# A minibinder against Staphylococcus aureus EcfA2

A loop phenylalanine, ringed by side chains from the starting minibinder, marked the binding site on EcfA2, an ATP-binding protein of the Staphylococcus aureus energy-coupling factor transporter. All structures here were modeled, and every effect on binding is an estimate that has not been tested experimentally.

Target sequence: MTIRFDNVSYTYQKGTPYQHQAIHDVNTEFEQGKYYAIVGQTGSGKSTLIQNINALLKPTTGTVTVDDITITHKTKDKYIRPVRKRIGMVFQFPESQLFEDTVEREMIFGPKNFKMNLDEAKNYAHRLLMDLGFSRDVMSQSPFQMSGGQMRKIAIVSILAMNPDIIVVDEPTAGLDPQSKRQVMRLLKSLQTDENKAIILISHDMNEVARYADEVIVMKEGSIVSQTSPKELFKDKKKLADWHIGLPEIVQLQYDFEQKYQTKLKDIALTEEAFVSLYKEWQHEK

Starting binder: MRLKLTKEEFHKLADKFDGVYKQFLPETGKWAIVFADKDYLYYFARLKATKKTLEIELVRVKPNN

Predicted structure:
Amino acid sequence: MTIRFDNVSYTYQKGTPYQHQAIHDVNTEFEQGKYYAIVGQTGSGKSTLIQNINALLKPTTGTVTVDDITITHKTKDKYIRPVRKRIGMVFQFPESQLFEDTVEREMIFGPKNFKMNLDEAKNYAHRLLMDLGFSRDVMSQSPFQMSGGQMRKIAIVSILAMNPDIIVVDEPTAGLDPQSKRQVMRLLKSLQTDENKAIILISHDMNEVARYADEVIVMKEGSIVSQTSPKELFKDKKKLADWHIGLPEIVQLQYDFEQKYQTKLKDIALTEEAFVSLYKEWQHEK
Amino acid sequence: MRLKLTKEEFHKLADKFDGVYKQFLPETGKWAIVFADKDYLYYFARLKATKKTLEIELVRVKPNN
């Protein structure tokens, strides 16, 4: 599955005195099996971009193509409905959508509506919930008797029960305890690595970006200004400063180390383990 | 318009439409249940859910065509 943006713009309240062009000249492509991060300052157009992916917002100009389905300003919702089955959208407070009386009923709500095999959807959701630390009997339990963190995990899996090819996530771990954050982020990564899904993460946490992303899309003032690997992004201190993008903690540690000892390690570490390996190599060459 | 439905009544209503799905509404920051037929999209914002009942606010929206 591939999503292509061709010269996309979007203007809120077009034709009124209050119109606002949130994105313009957007050209990019999202491929199944890759982990993308979208970063940039508040108001840079990140949310508007991802809302064009499944046509929550239709492009004002240009086209969004999802495989063989072209979405324009005029595309009717009946042609977009097949796209919504294949693209999972995990926005803020997904637990607020929960309303069924059992976890099982929440998991099959979407699949039933799209006439999917319900036994397969149940079994898939059950496996994902067990990966998130729930007991084997979770499917019969009521979401409304669970903690907020448990309800968040239930809600995320209810979206994943549709078995989408592409998963868009906007701060999915906000407000979770550290263990639950790790479980959710590891689950999302496993969907990319083991099931060949695309992950599109909006994040303010450069540590998450460094750890998980294959590509980083930098947005500024409604357009894409860069699309590179995390390593290439974090090498360019001048552009990071211009874009008001911070460094991951481990990259900042490496740069502080290099300044203190007036040296340069062979590569940029995106994880603590990678930094330790580079440090040990440097220490032996000294 | 606000409605109070049992969850069974909600599902019976949903069965009468061509499509029923959950949709995030970015402008409000809330999730809605969308009912679709050939002429209209209907938005339901989940206002309050208990074990047996669902209170919703119905908004009718004519499609863009």

That phenylalanine was target Phe99. All mutations were in the binder, and each mutant was compared with the parent sequence, meaning the best design up to that point.

## The Phe99 patch and its surroundings

Leu41 to Ile was predicted to diminish binding. The leucine had only grazed target Asp77, yet the mutant could not be placed reliably on the target. So light a contact does not explain the result.

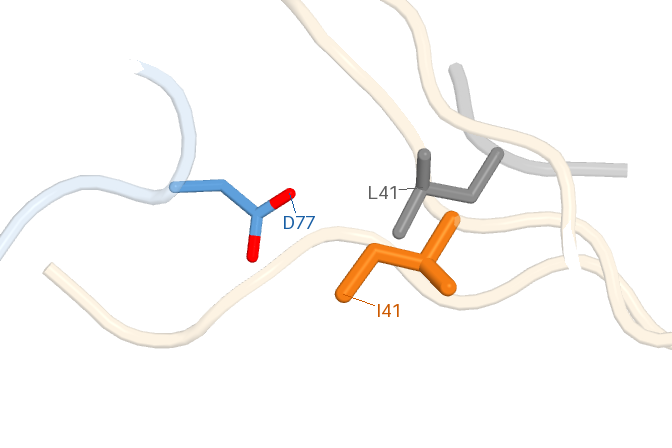
Leu41 to Ile near target Asp77, with the old side chain gray, the new one orange and target residues blue. Dashes in these pictures mark polar contacts in a single prediction; the text counts only contacts that most of the models share.

His11 to Phe, together with Asn65 to Leu, was disfavored by the calculation, and the binding mode became uncertain. His11, on the binder's helix, had hydrogen-bonded to target Glu100 and Arg105 and rested against Phe109, while Asn65 had only brushed target Lys74 and Lys76. A phenyl ring cannot make those hydrogen bonds, a plausible cause, although neither mutation was tested alone.

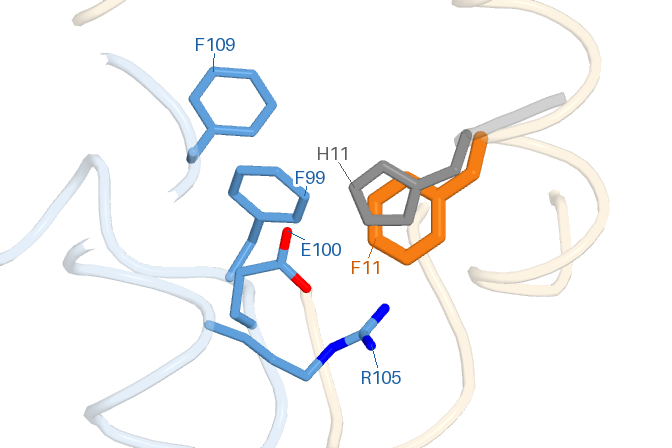
His11 to Phe, overlaid on the earlier design's pose, with target Phe99, Glu100, Arg105 and Phe109.

With Asp18 to Gln and Ile33 to Met, predicted affinity decreased. Asp18 had hydrogen-bonded through its backbone to target Arg81, and Ile33 had lain against target Phe99. No dependable model of the complex emerged, and either mutation could have been responsible.

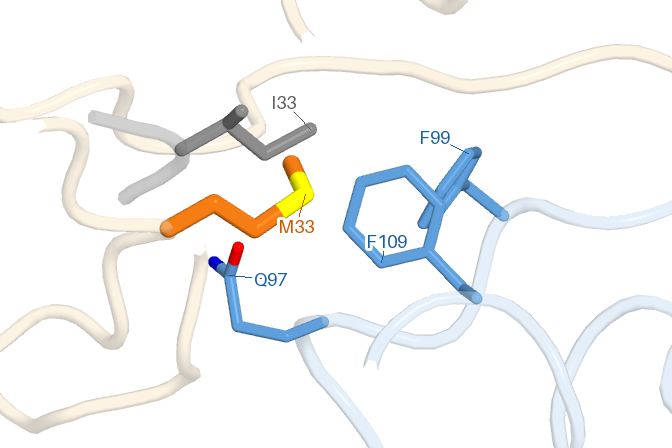
Ile33 to Met beside target Gln97, Phe99 and Phe109.

Thr50 to Asp left predicted affinity about the same. This loop position went from no consistent contact to a glancing one with target Phe144. Binder Leu47 settled against target Phe99, while Phe10 and His11 came away from target Phe109 and Arg46 lost its hydrogen bond to the target Ser96 backbone.

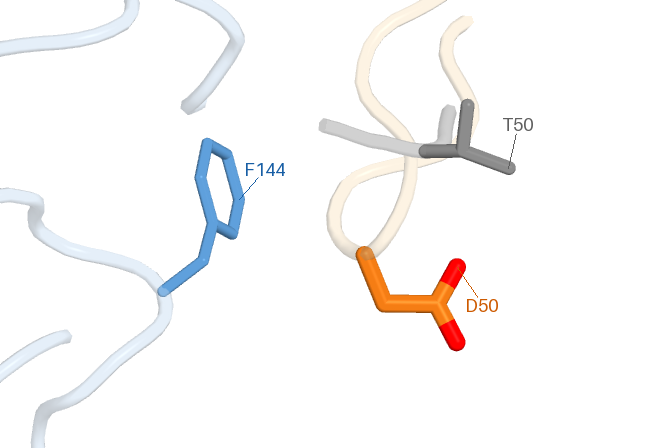
Thr50 to Asp near target Phe144, with the old binder overlaid on the new pose.

Predicted affinity was lower for Ile33 to Val, which also lacked a reliable binding mode. Valine is one carbon smaller than isoleucine, so this strand position may need enough bulk to reach target Phe99. The starting binder remained the parent sequence.

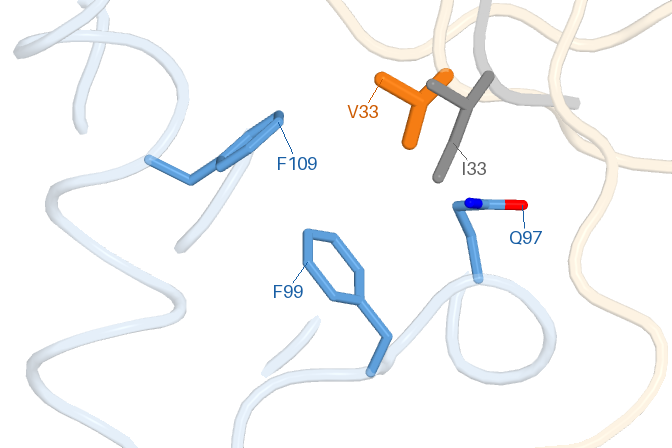
Ile33 to Val beside target Gln97, Phe99 and Phe109.

## Arg81 and the Gln97 region

Ala36 to Glu was predicted to boost binding greatly. The alanine had made no consistent contact, whereas the glutamate formed a salt bridge with target Arg81, and this charge pairing probably drove the gain. Binder Lys62 also paired with target Asp77, and Lys51 met target Ser142. Binder Tyr21 traded a hydrogen bond to target Arg84 for packing against Asn113, while His11 lost its hydrogen bond to target Arg105 and its packing against Phe109. This mutant became the parent sequence.

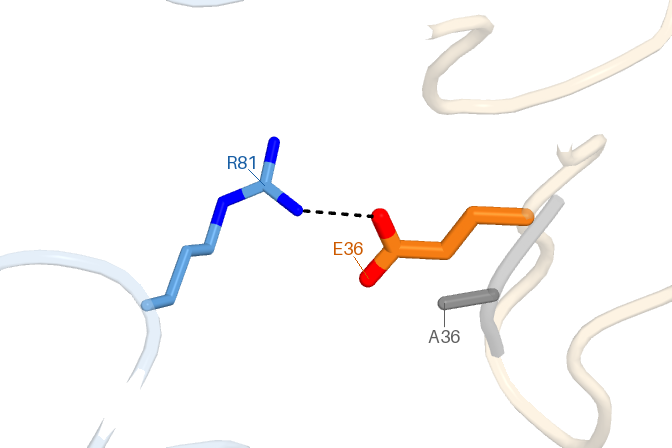
Ala36 to Glu with target Arg81.

The calculation favored Gly19 to Ile combined with Arg46 to Ile, and both were carried forward. Gly19 had skimmed target Asn113, and Ile19 had no stable partner at this stage. Arg46 had hydrogen-bonded to the backbone of target Ser96 and Leu98, whereas Ile46 leaned on target Gln97. Binder Lys7 also gained contact with target Asp101. Isoleucine suits β-strands, so either mutation may have steadied the binder's sheet, but their contributions were not separated.

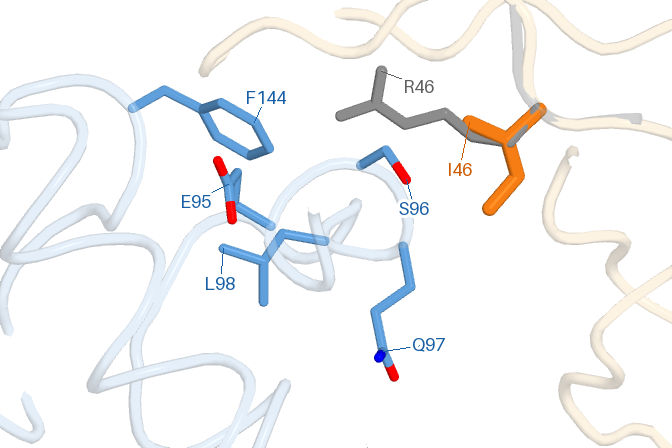
Arg46 to Ile among target Glu95, Ser96, Gln97, Leu98 and Phe144.

## The Phe91 patch and the polar contacts

Phe24 to Trp made no appreciable difference to predicted affinity. Both rings lay against target Leu56 and Phe91, so the larger one apparently found nothing further to grip.

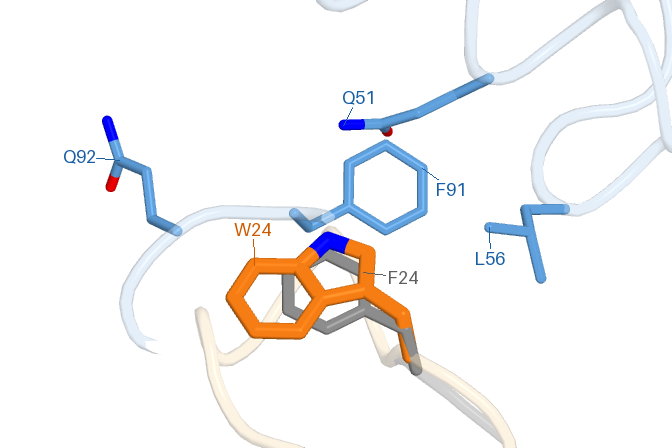
Phe24 to Trp with target Gln51, Leu56, Phe91 and Gln92.

Glu36 to Asp with Lys51 to Leu was predicted to diminish binding. The aspartate kept the salt bridge to target Arg81, while Leu51 only skimmed target Ser142 and Gln145, against which the lysine had packed. New contacts from binder His11 to target Glu100 and Arg105 did not compensate. The shorter acid may have paired less comfortably, but the leucine could also have been the cause.

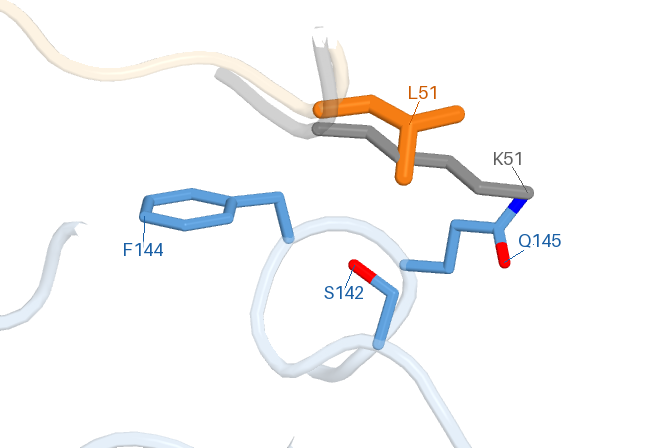
Lys51 to Leu near target Ser142, Phe144 and Gln145.

Predicted affinity decreased when Phe10 to Met accompanied Lys22 to Arg. Phe10 had touched both target Phe99 and Phe109, but methionine reached only Phe99. Arg22 preserved the lysine's contacts, including the salt bridge to target Glu106, and added a hydrogen bond to the target Gln97 backbone. Binder His11 gained packing against target Glu100 and Arg105. The missing ring is the more evident explanation, though it was not isolated.

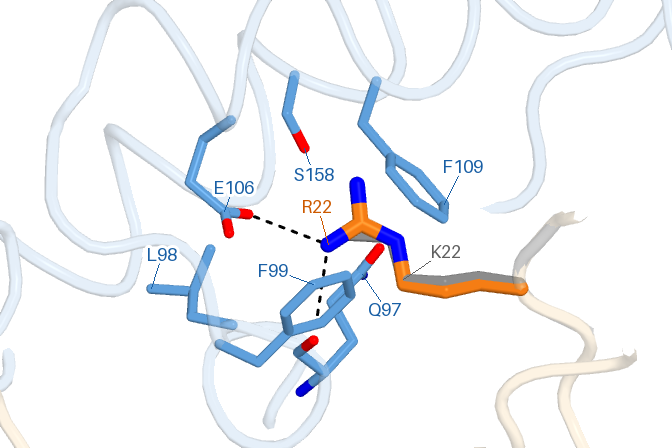
Lys22 to Arg among target Gln97, Phe99, Glu106 and Phe109.

## Phe109 and the neighboring surfaces

Ile33 to Phe with Lys62 to Glu was favored by the calculation and gave the next parent sequence. Phe33 spanned target Phe99 and Phe109, where isoleucine had packed only against Phe99. Binder His11 recovered its contacts with target Arg105 and Phe109, and Ile19 reached target Phe114, while Lys7 left target Asp101 and Lys51 loosened from target Ser142 and Gln145. Glu62 replaced the salt bridge to target Asp77 with a like-charge pairing, which is normally unfavorable. Fuller aromatic packing therefore seems the likelier source of the gain, although the mutations were only tested together.

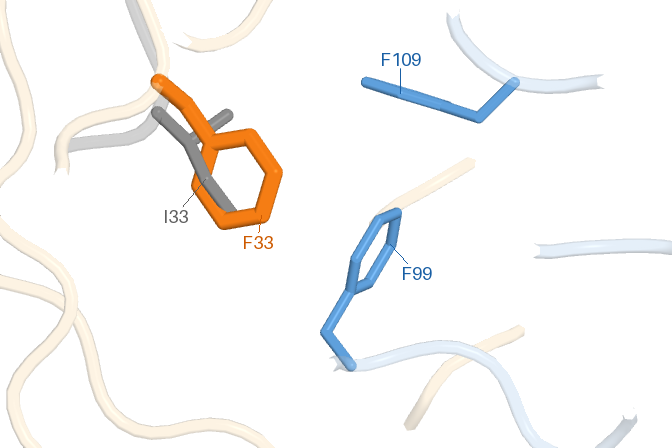
Ile33 to Phe with target Phe99 and Phe109.

Predicted affinity held steady with Phe24 to Trp and Ala45 to Leu. The tryptophan again covered target Leu56 and Phe91, and neither side chain at binder position 45 engaged the target consistently.

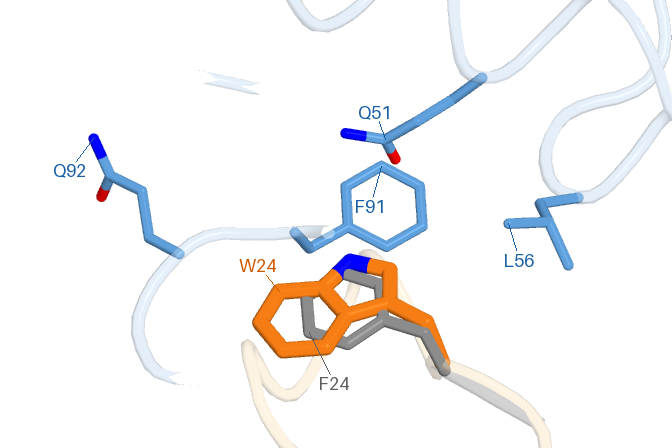
Phe24 to Trp with target Gln51, Leu56, Phe91 and Gln92.

For Val20 to Ala with Tyr21 to Phe, predicted affinity was lower. The backbone hydrogen bond from binder position 20 to target Asn113 survived, as did ring packing from position 21 against target Phe114. Neighboring Ile19, however, lost contact with both. Alanine favors a strand less than valine does and may have loosened this segment, but an effect of the missing tyrosine hydroxyl cannot be excluded.

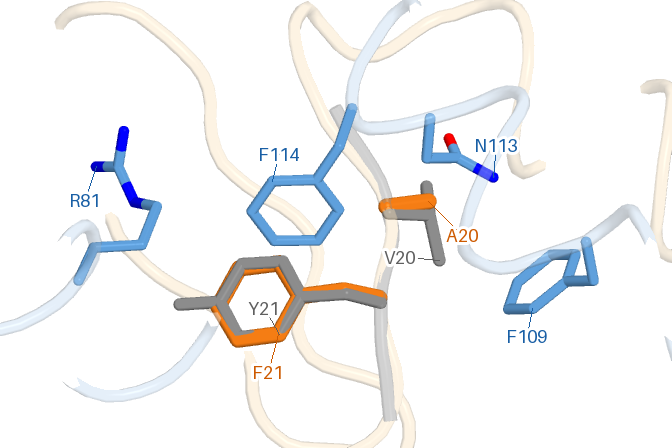
Val20 to Ala and Tyr21 to Phe near target Arg81, Phe109, Asn113 and Phe114.

Phe24 to Trp, tried alone on this parent sequence, was neutral in the calculation. Its target partners remained Leu56 and Phe91.

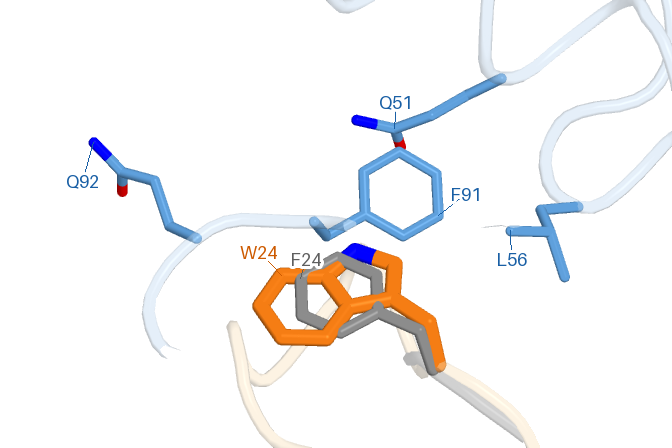
Phe24 to Trp with target Gln51, Leu56, Phe91 and Gln92.

## The loop facing Phe144

Lys48 to Asp had little effect on predicted affinity. Neither side chain held a contact with the target, which probably explains why this strand position, just before the loop, tolerated a charge reversal.

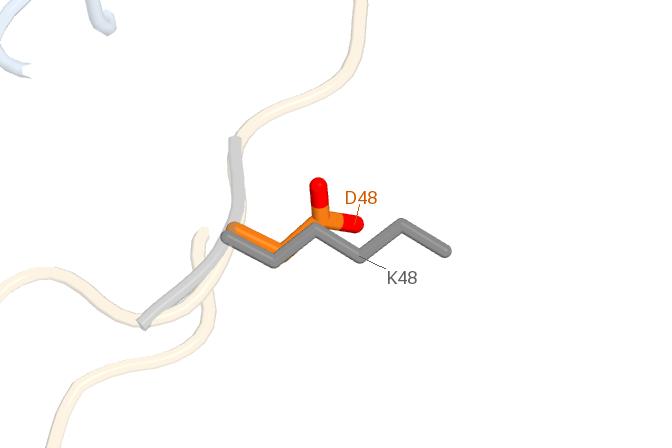
Lys48 to Asp, with no target residue close enough to be drawn.

Combining Phe24 to Trp with Lys51 to Glu left predicted affinity essentially unchanged. Trp24 retained target Leu56 and Phe91. Glu51 packed against target Phe144 and hydrogen-bonded to Gln145, both of which the lysine had only grazed, but these peripheral contacts brought no evident benefit.

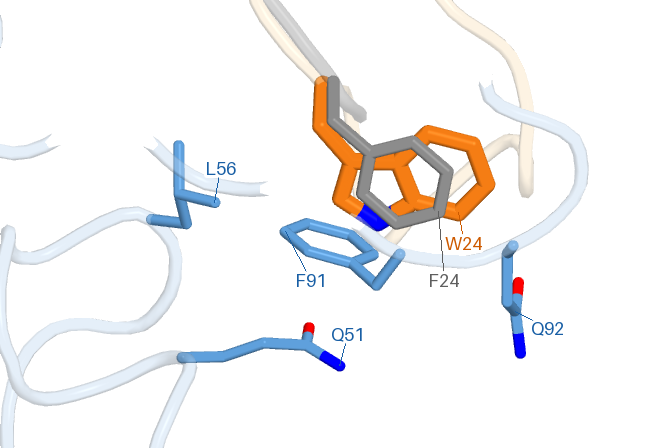
Phe24 to Trp with target Gln51, Leu56, Phe91 and Gln92.

Thr50 to Asp, repeated in this background, was neither favored nor disfavored by the calculation. Both side chains merely brushed target Phe144, and the parent sequence was retained.

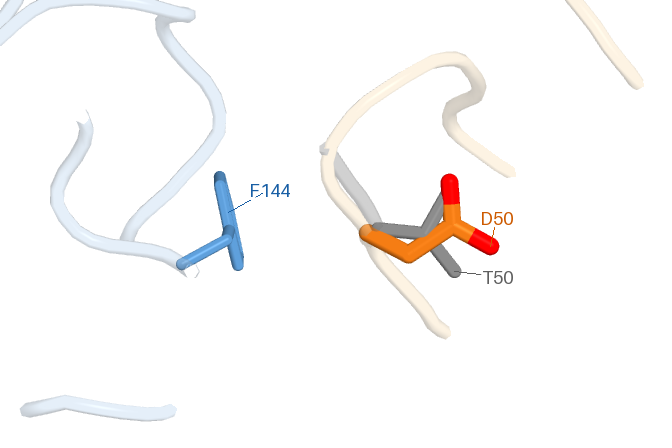
Thr50 to Asp near target Phe144.

## The whole interface

The best design carried Gly19 to Ile, Ile33 to Phe, Ala36 to Glu, Arg46 to Ile and Lys62 to Glu. Its predicted affinity was far higher than that of the starting binder, and its interface was modeled with confidence.

Final binder: MRLKLTKEEFHKLADKFDIVYKQFLPETGKWAFVFEDKDYLYYFAILKATKKTLEIELVRVEPNN

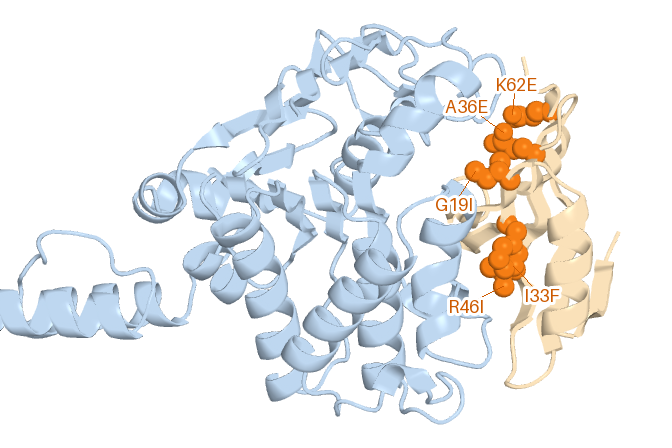
The final complex, with the target pale blue, the binder pale orange and side chains that differ from the start shown as orange spheres.

The predictions favored an acidic side chain facing target Arg81, with Glu36 giving the clearest single gain. They also favored close packing around target Phe99 and Phe109, supplied by aromatic rings at binder positions 10 and 33. Beside these, binder His11 hydrogen-bonded to target Glu100 and Arg105, and Lys22 paired with target Glu106. Binder positions 19 to 21 covered target Asn113 and Phe114, and isoleucine served at position 46 against target Gln97. Either phenylalanine or tryptophan suited position 24, over target Leu56 and Phe91.

The predictions argued against valine at binder position 33 and isoleucine at 41. Less certainly, since these mutations came in pairs, they discouraged removing the ring at 10 or the hydrogen-bonding groups at 11, shortening the acid at 36, and trimming positions 20 and 21. Adding acidic side chains at 48, 50 or 51 offered no predicted advantage.